The target is a bacterial T/G mismatch-specific endonuclease.

Target sequence: MKDKRSYNMSRIRGEDTRPEMWLRKRIHALGFRYRLHDKRLPGKPDLVFPKYRAVIFVNGCFWHMHHCRFFQFPASSSTKGRGPQWWREKLIGNRQRDLENIEKCRELRWRVLVLWECALKGTEKLPEPQVLQQITQWLESGCHYLEIPAPDAIGPRCSTN

Starting nanobody, numbered sequentially along the chain: QVQLVETGGGLVQPGGSLRLSCTASGFTLKFDIMNWVRQAPGKGLEWLSGIDLFLGNVYYADSVKGRFTISRDNAKNTLYLQMNSLQPDDTAVYFCAKSPPGLIRFLKEREEYVYWGQGTQVTVSS

All structures and binding changes here come from computer predictions, not laboratory measurements.

What does F31Y/S99T do to the starting nanobody?

Result: Predicted affinity rises, and this design becomes the incumbent, the best so far and the base for further mutations. In CDR1, Phe31 rests against the target's Glu103. Tyrosine keeps the ring and adds a hydroxyl, and Tyr31 hydrogen-bonds to Glu103 while packing against Leu99 and Glu100 on the same helix. In the binder's CDR3, neither Ser99 nor Thr99 makes steady contact, and Phe106 leaves the target's His67. Tyr31 is the likelier contributor, but the paired change cannot establish that.

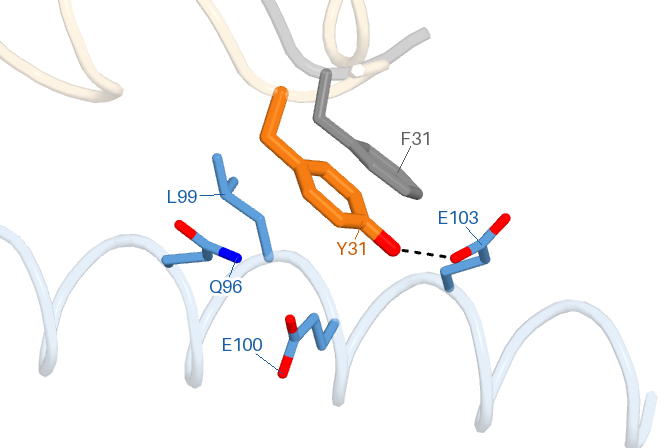
F31Y beside target Gln96, Leu99, Glu100 and Glu103, with the old side chain gray, the new one orange and target residues blue. In every panel, a dashed line is a polar contact in that particular model; only those that persist from model to model count as bonds in the text.

What happens when E109R reverses a charge in CDR3?

Result: Predicted affinity holds about steady, and the incumbent stays. Neither Glu109 nor Arg109 has a lasting contact with the target, which may be why the charge matters so little.

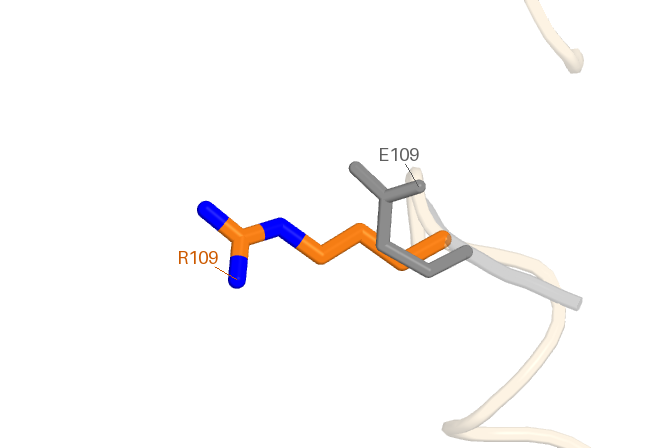
E109R, with no target residue near enough to draw.

How does Y31H, a different ring in CDR1, compare?

Result: Predicted affinity falls sharply, so Tyr31 stays. His31 only grazes the target's Glu103, giving up the hydrogen bond and the packing against Leu99 and Glu100. The binder's Lys30 also loses its salt bridge to Glu103, and its Phe54 comes off the target's Leu99. Gains elsewhere, including a backbone hydrogen bond from binder Pro101 to target Gln96, do not compensate. The smaller ring probably cannot span this stretch of helix as tyrosine does.

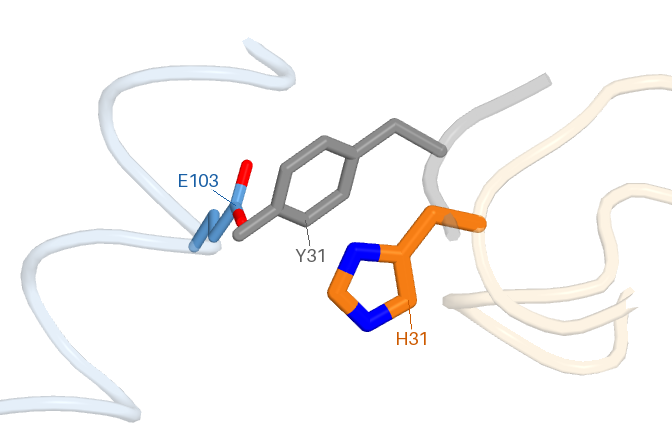
Y31H beside target Glu103.

What about K30N, one residue along in CDR1?

Result: There is a large fall in predicted affinity, and the mutation is dropped. Lys30 forms a salt bridge with the target's Glu103, whereas the shorter, neutral Asn30 finds no steady partner. Although binder Phe106 gains contact with target Phe73, the outcome suggests that a long, positive side chain matters beside this acidic helix.

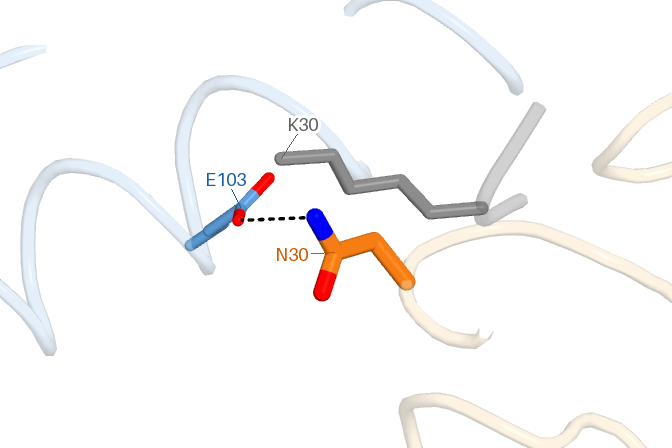
K30N beside target Glu103.

How does Y31T/Y59N fare, with small polar residues in CDR1 and CDR2?

Result: Predicted affinity falls far below the incumbent's, and both tyrosines stay. Tyr31 holds the target helix at Leu99, Glu100 and Glu103, while the binder's Tyr59 lies against target His67, Asp152 and Ala153. The variant cannot be placed reliably on the target, so its contacts are unknown. Lost aromatic surface is a plausible cause, though the blame cannot be divided between the mutations.

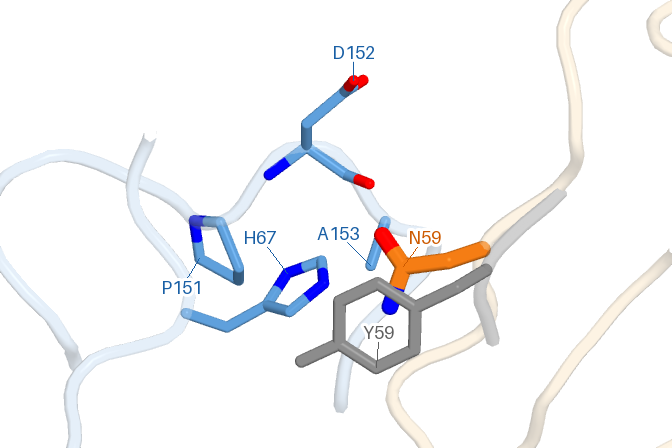
Y59N with target His67, Pro151, Asp152 and Ala153.

What does Y31Q do on its own?

Result: Predicted affinity falls steeply, leaving the incumbent in place. No trustworthy binding arrangement emerges for this design. Glutamine can donate a hydrogen bond, as Tyr31 does to the target's Glu103, but has no ring to lay against Leu99 and Glu100. Together with the histidine design, this suggests that position 31 needs tyrosine's size and shape as well as a polar tip.

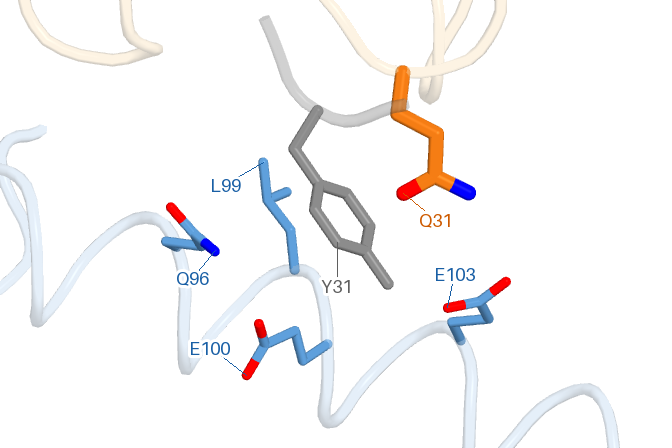
Y31Q with target Gln96, Leu99, Glu100 and Glu103.

What comes of L55Y/N57E in CDR2?

Result: The pair brings a large fall in predicted affinity and is discarded. In the incumbent, Leu55 nestles against the target's Leu99 and Tyr145, and Asn57 against its Pro151 and Ala153. The variant's placement is too uncertain to read contacts from. Tyrosine might crowd the leucine's site, and glutamate might be repelled by the target's nearby Glu147, but neither is tested alone.

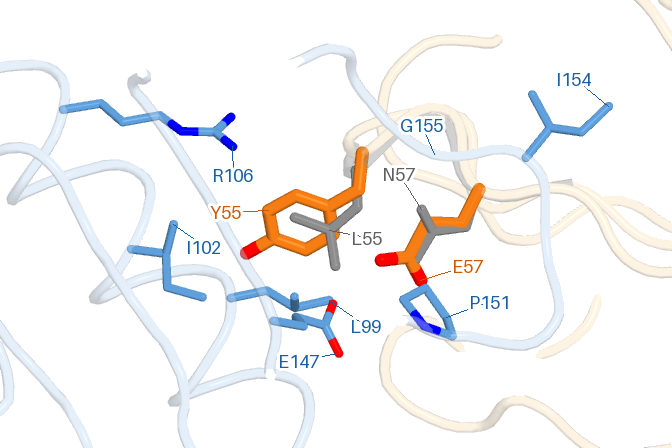
L55Y/N57E with target Leu99, Ile102, Arg106, Glu147, Pro151, Ile154 and Gly155.

What happens when F106G removes a ring from CDR3?

Result: Predicted affinity is essentially unchanged, and Phe106 stays. In this incumbent it has no steady hold on the target, and neither does Gly106, so there seems little to lose. The binder's Asn57 and Tyr59 both slip off target Ala153 at no evident cost.

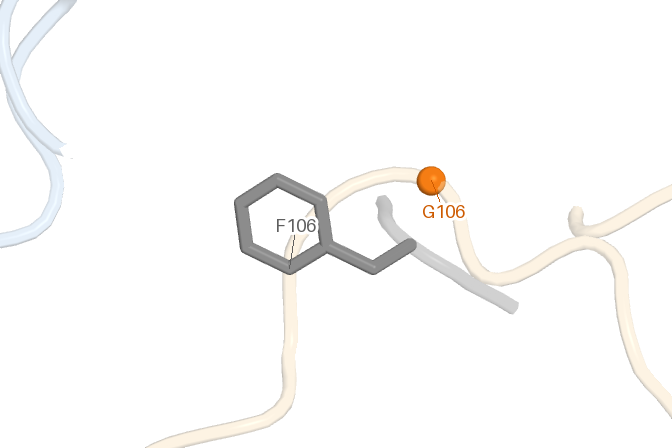
F106G, with no target residue near enough to draw.

How does D52E/V114T compare with the incumbent?

Result: Predicted affinity rises, and both mutations are carried forward. In CDR2, Asp52 hardly reaches the target's Arg95. Glu52, longer by one methylene, forms a salt bridge with it, despite also approaching the target's negative Glu147. Nearby, binder Asn57 gains a hydrogen bond to Glu147, and binder Val58 shifts its backbone pairing from target Ile154 to Asp152 and Ala153. Position 114 in CDR3 has no steady contact before or after. The extra reach of Glu52 is an appealing explanation, although this design does not isolate it.

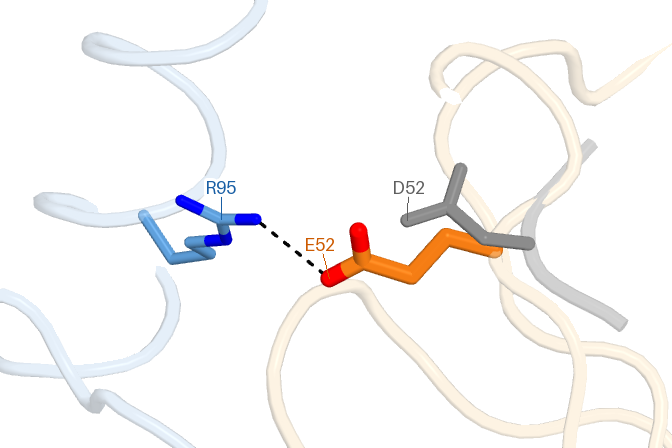
D52E beside target Arg95.

What is the effect of L103I, which moves a side-chain branch in CDR3?

Result: Predicted affinity barely moves, and the incumbent keeps Leu103. Both isomers touch the target's Phe73 and Ile92, and isoleucine also reaches its Arg88. Meanwhile, binder Arg105 trades target His67 and Cys68 for a salt bridge with Asp152. The hydrophobic patch appears to accept either shape.

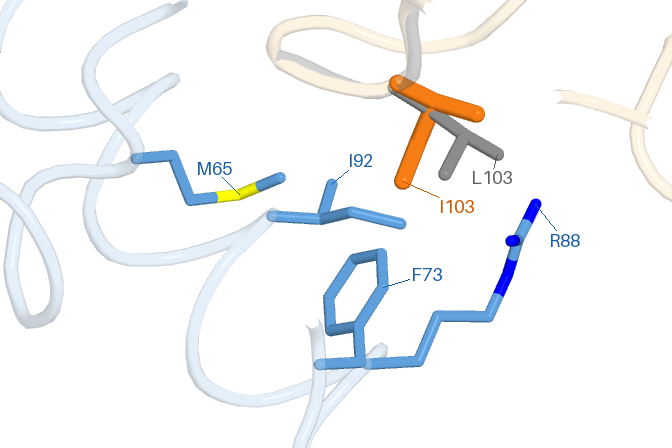
L103I with target Met65, Phe73, Arg88 and Ile92.

And I104G, at the neighboring CDR3 position?

Result: Predicted affinity rises, making this the new incumbent. Ile104 leans on the target's His67, while Gly104 has no steady contact, so the local change does not explain the gain. Farther along the loop, Phe106 now meets target Phe73, and Glu111 takes over from Glu112 in a salt bridge to target Arg88, leaving Glu112 near the target's like-charged Glu89. Glycine's flexibility may let CDR3 settle more favorably.

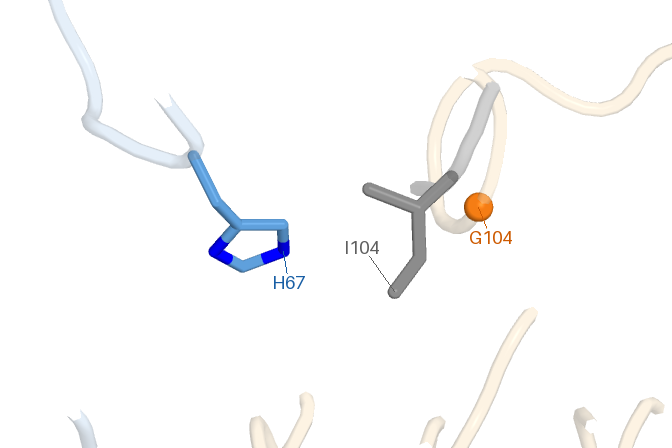
I104G beside target His67.

What does L55W/R105H do across CDR2 and CDR3?

Result: Predicted affinity falls a long way, and neither mutation is kept. Leu55 contacts the target's Leu99 and Tyr145 and makes a backbone hydrogen bond to its Arg157. The bulkier Trp55 instead lies against target Ile102, Glu103, Arg106, Arg157 and Cys158, while binder Phe54 loses target Leu99 and Ile102. In CDR3, His105 keeps Arg105's packing against target His67 and hydrogen-bonds to it, but loses the packing and hydrogen bond to Cys68. Tryptophan may displace its neighbor from the helix, though either mutation could be responsible.

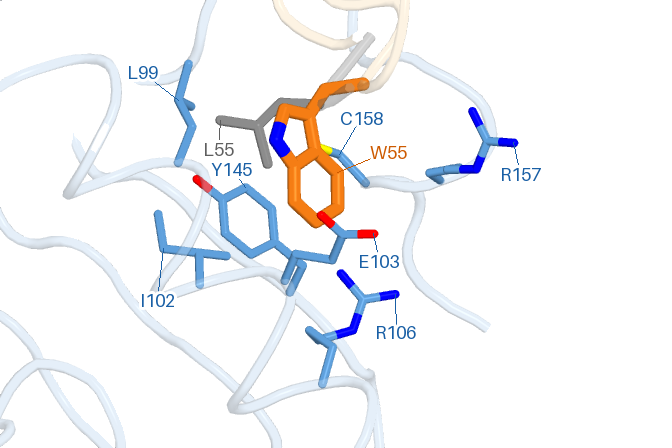
L55W with target Leu99, Ile102, Glu103, Arg106, Tyr145, Arg157 and Cys158.

How does V58I fare in CDR2?

Result: Predicted affinity stays level, so Val58 remains. Both residues touch the target's Ala153 and pair backbone to backbone with Asp152 and Ala153, bonds that should depend little on an extra side-chain carbon. New contacts from binder Trp47 to target His67 and binder Asp62 to target Arg69 bring no clear benefit.

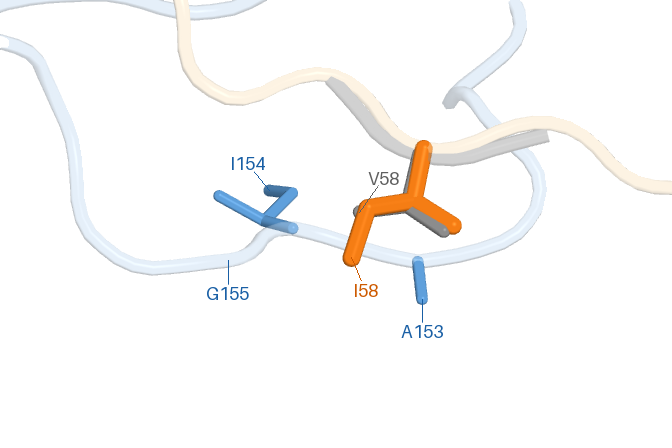
V58I with target Ala153, Ile154 and Gly155.

What follows when P101A replaces a CDR3 proline?

Result: There is no real change in predicted affinity, and the incumbent stands. Pro101 sits against the target's Arg95 and Gln96, while Ala101 merely brushes them, along with Ile92 and Leu99. Binder Pro100 loses target Ile92, and binder Phe106 gains target His67. The proline's packing seems either dispensable or offset.

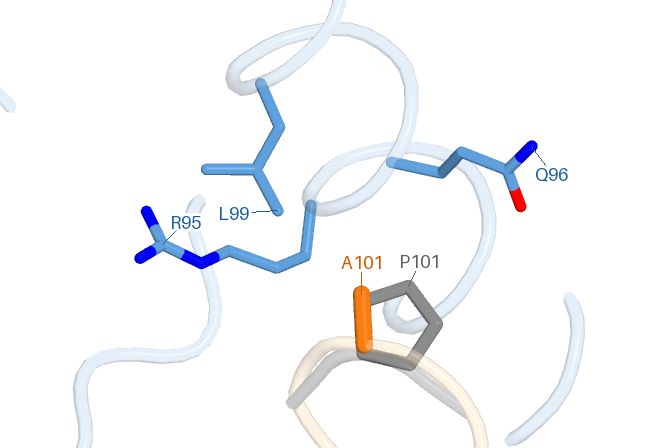
P101A with target Arg95, Gln96 and Leu99.

What about N57D/E111S, adding a charge to CDR2 and removing one from CDR3?

Result: Predicted affinity falls, and the pair is set aside. Asn57 hydrogen-bonds to the target's Glu147, whereas Asp57 confronts it with a like charge, though both touch Pro151. Ser111 gives up Glu111's salt bridge to target Arg88, and binder Glu52 loses its bridge to target Arg95. Poorer charge matching is the likely cause, with each mutation's share unknown.

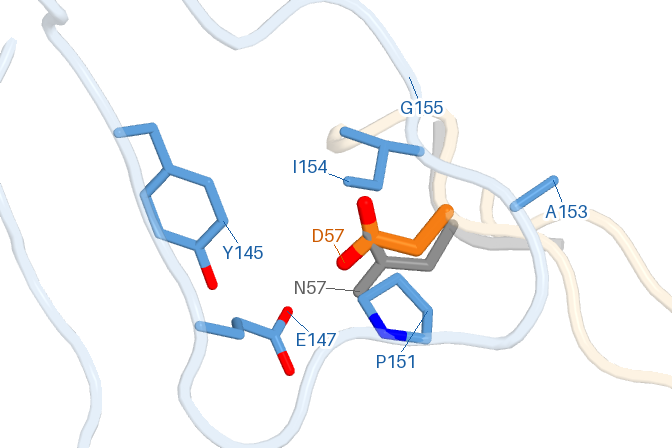
N57D with target Tyr145, Glu147, Pro151, Ala153, Ile154 and Gly155.

The best design overall is F31Y/D52E/S99T/I104G/V114T, with a confidently modelled interface and a predicted affinity far above the starting nanobody's.

Final sequence: QVQLVETGGGLVQPGGSLRLSCTASGFTLKYDIMNWVRQAPGKGLEWLSGIELFLGNVYYADSVKGRFTISRDNAKNTLYLQMNSLQPDDTAVYFCAKTPPGLGRFLKEREEYTYWGQGTQVTVSS

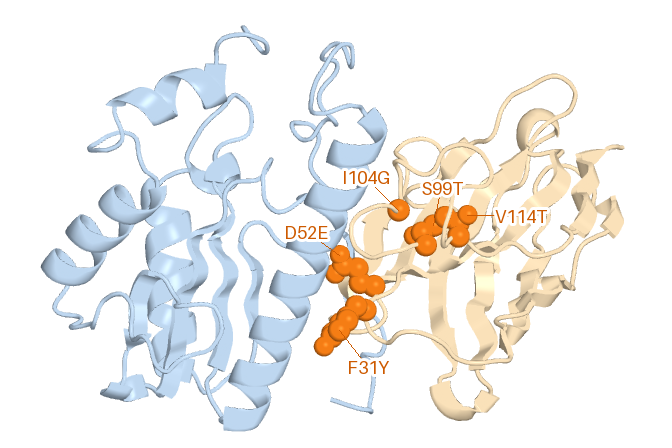
The final complex, with the target pale blue, the binder pale orange and side chains that differ from the start as orange spheres.

So what does this target want from a binder? Along its helix around Leu99 and Glu103, the predictions favor a positive lysine at binder position 30 and a tyrosine at 31 that both packs and hydrogen-bonds. These have the clearest support from single mutations. In CDR2, the favored design places hydrophobic Phe54 and Leu55 against that helix, reaches target Arg95 with Glu52, and offers neutral Asn57 to target Glu147. Its Val58 backbone pairs with the target's Asp152 and Ala153, and its aromatic Tyr59 covers target His67 and Pro151. These CDR2 preferences rest mostly on contacts and paired mutations.

In CDR3, the predictions favor glycine at 104, accompanied by a salt bridge from Glu111 to target Arg88, and accept leucine or isoleucine at 103. Binder positions 58, 101, 106 and 109 tolerate the substitutions tried, though Phe106 is tested only in a background where it makes no steady contact. The predictions argue against removing the charge at 30 or shrinking Tyr31 and, less directly, against large aromatics at 55, acids at 57, and giving up Tyr59, Arg105 or Glu111.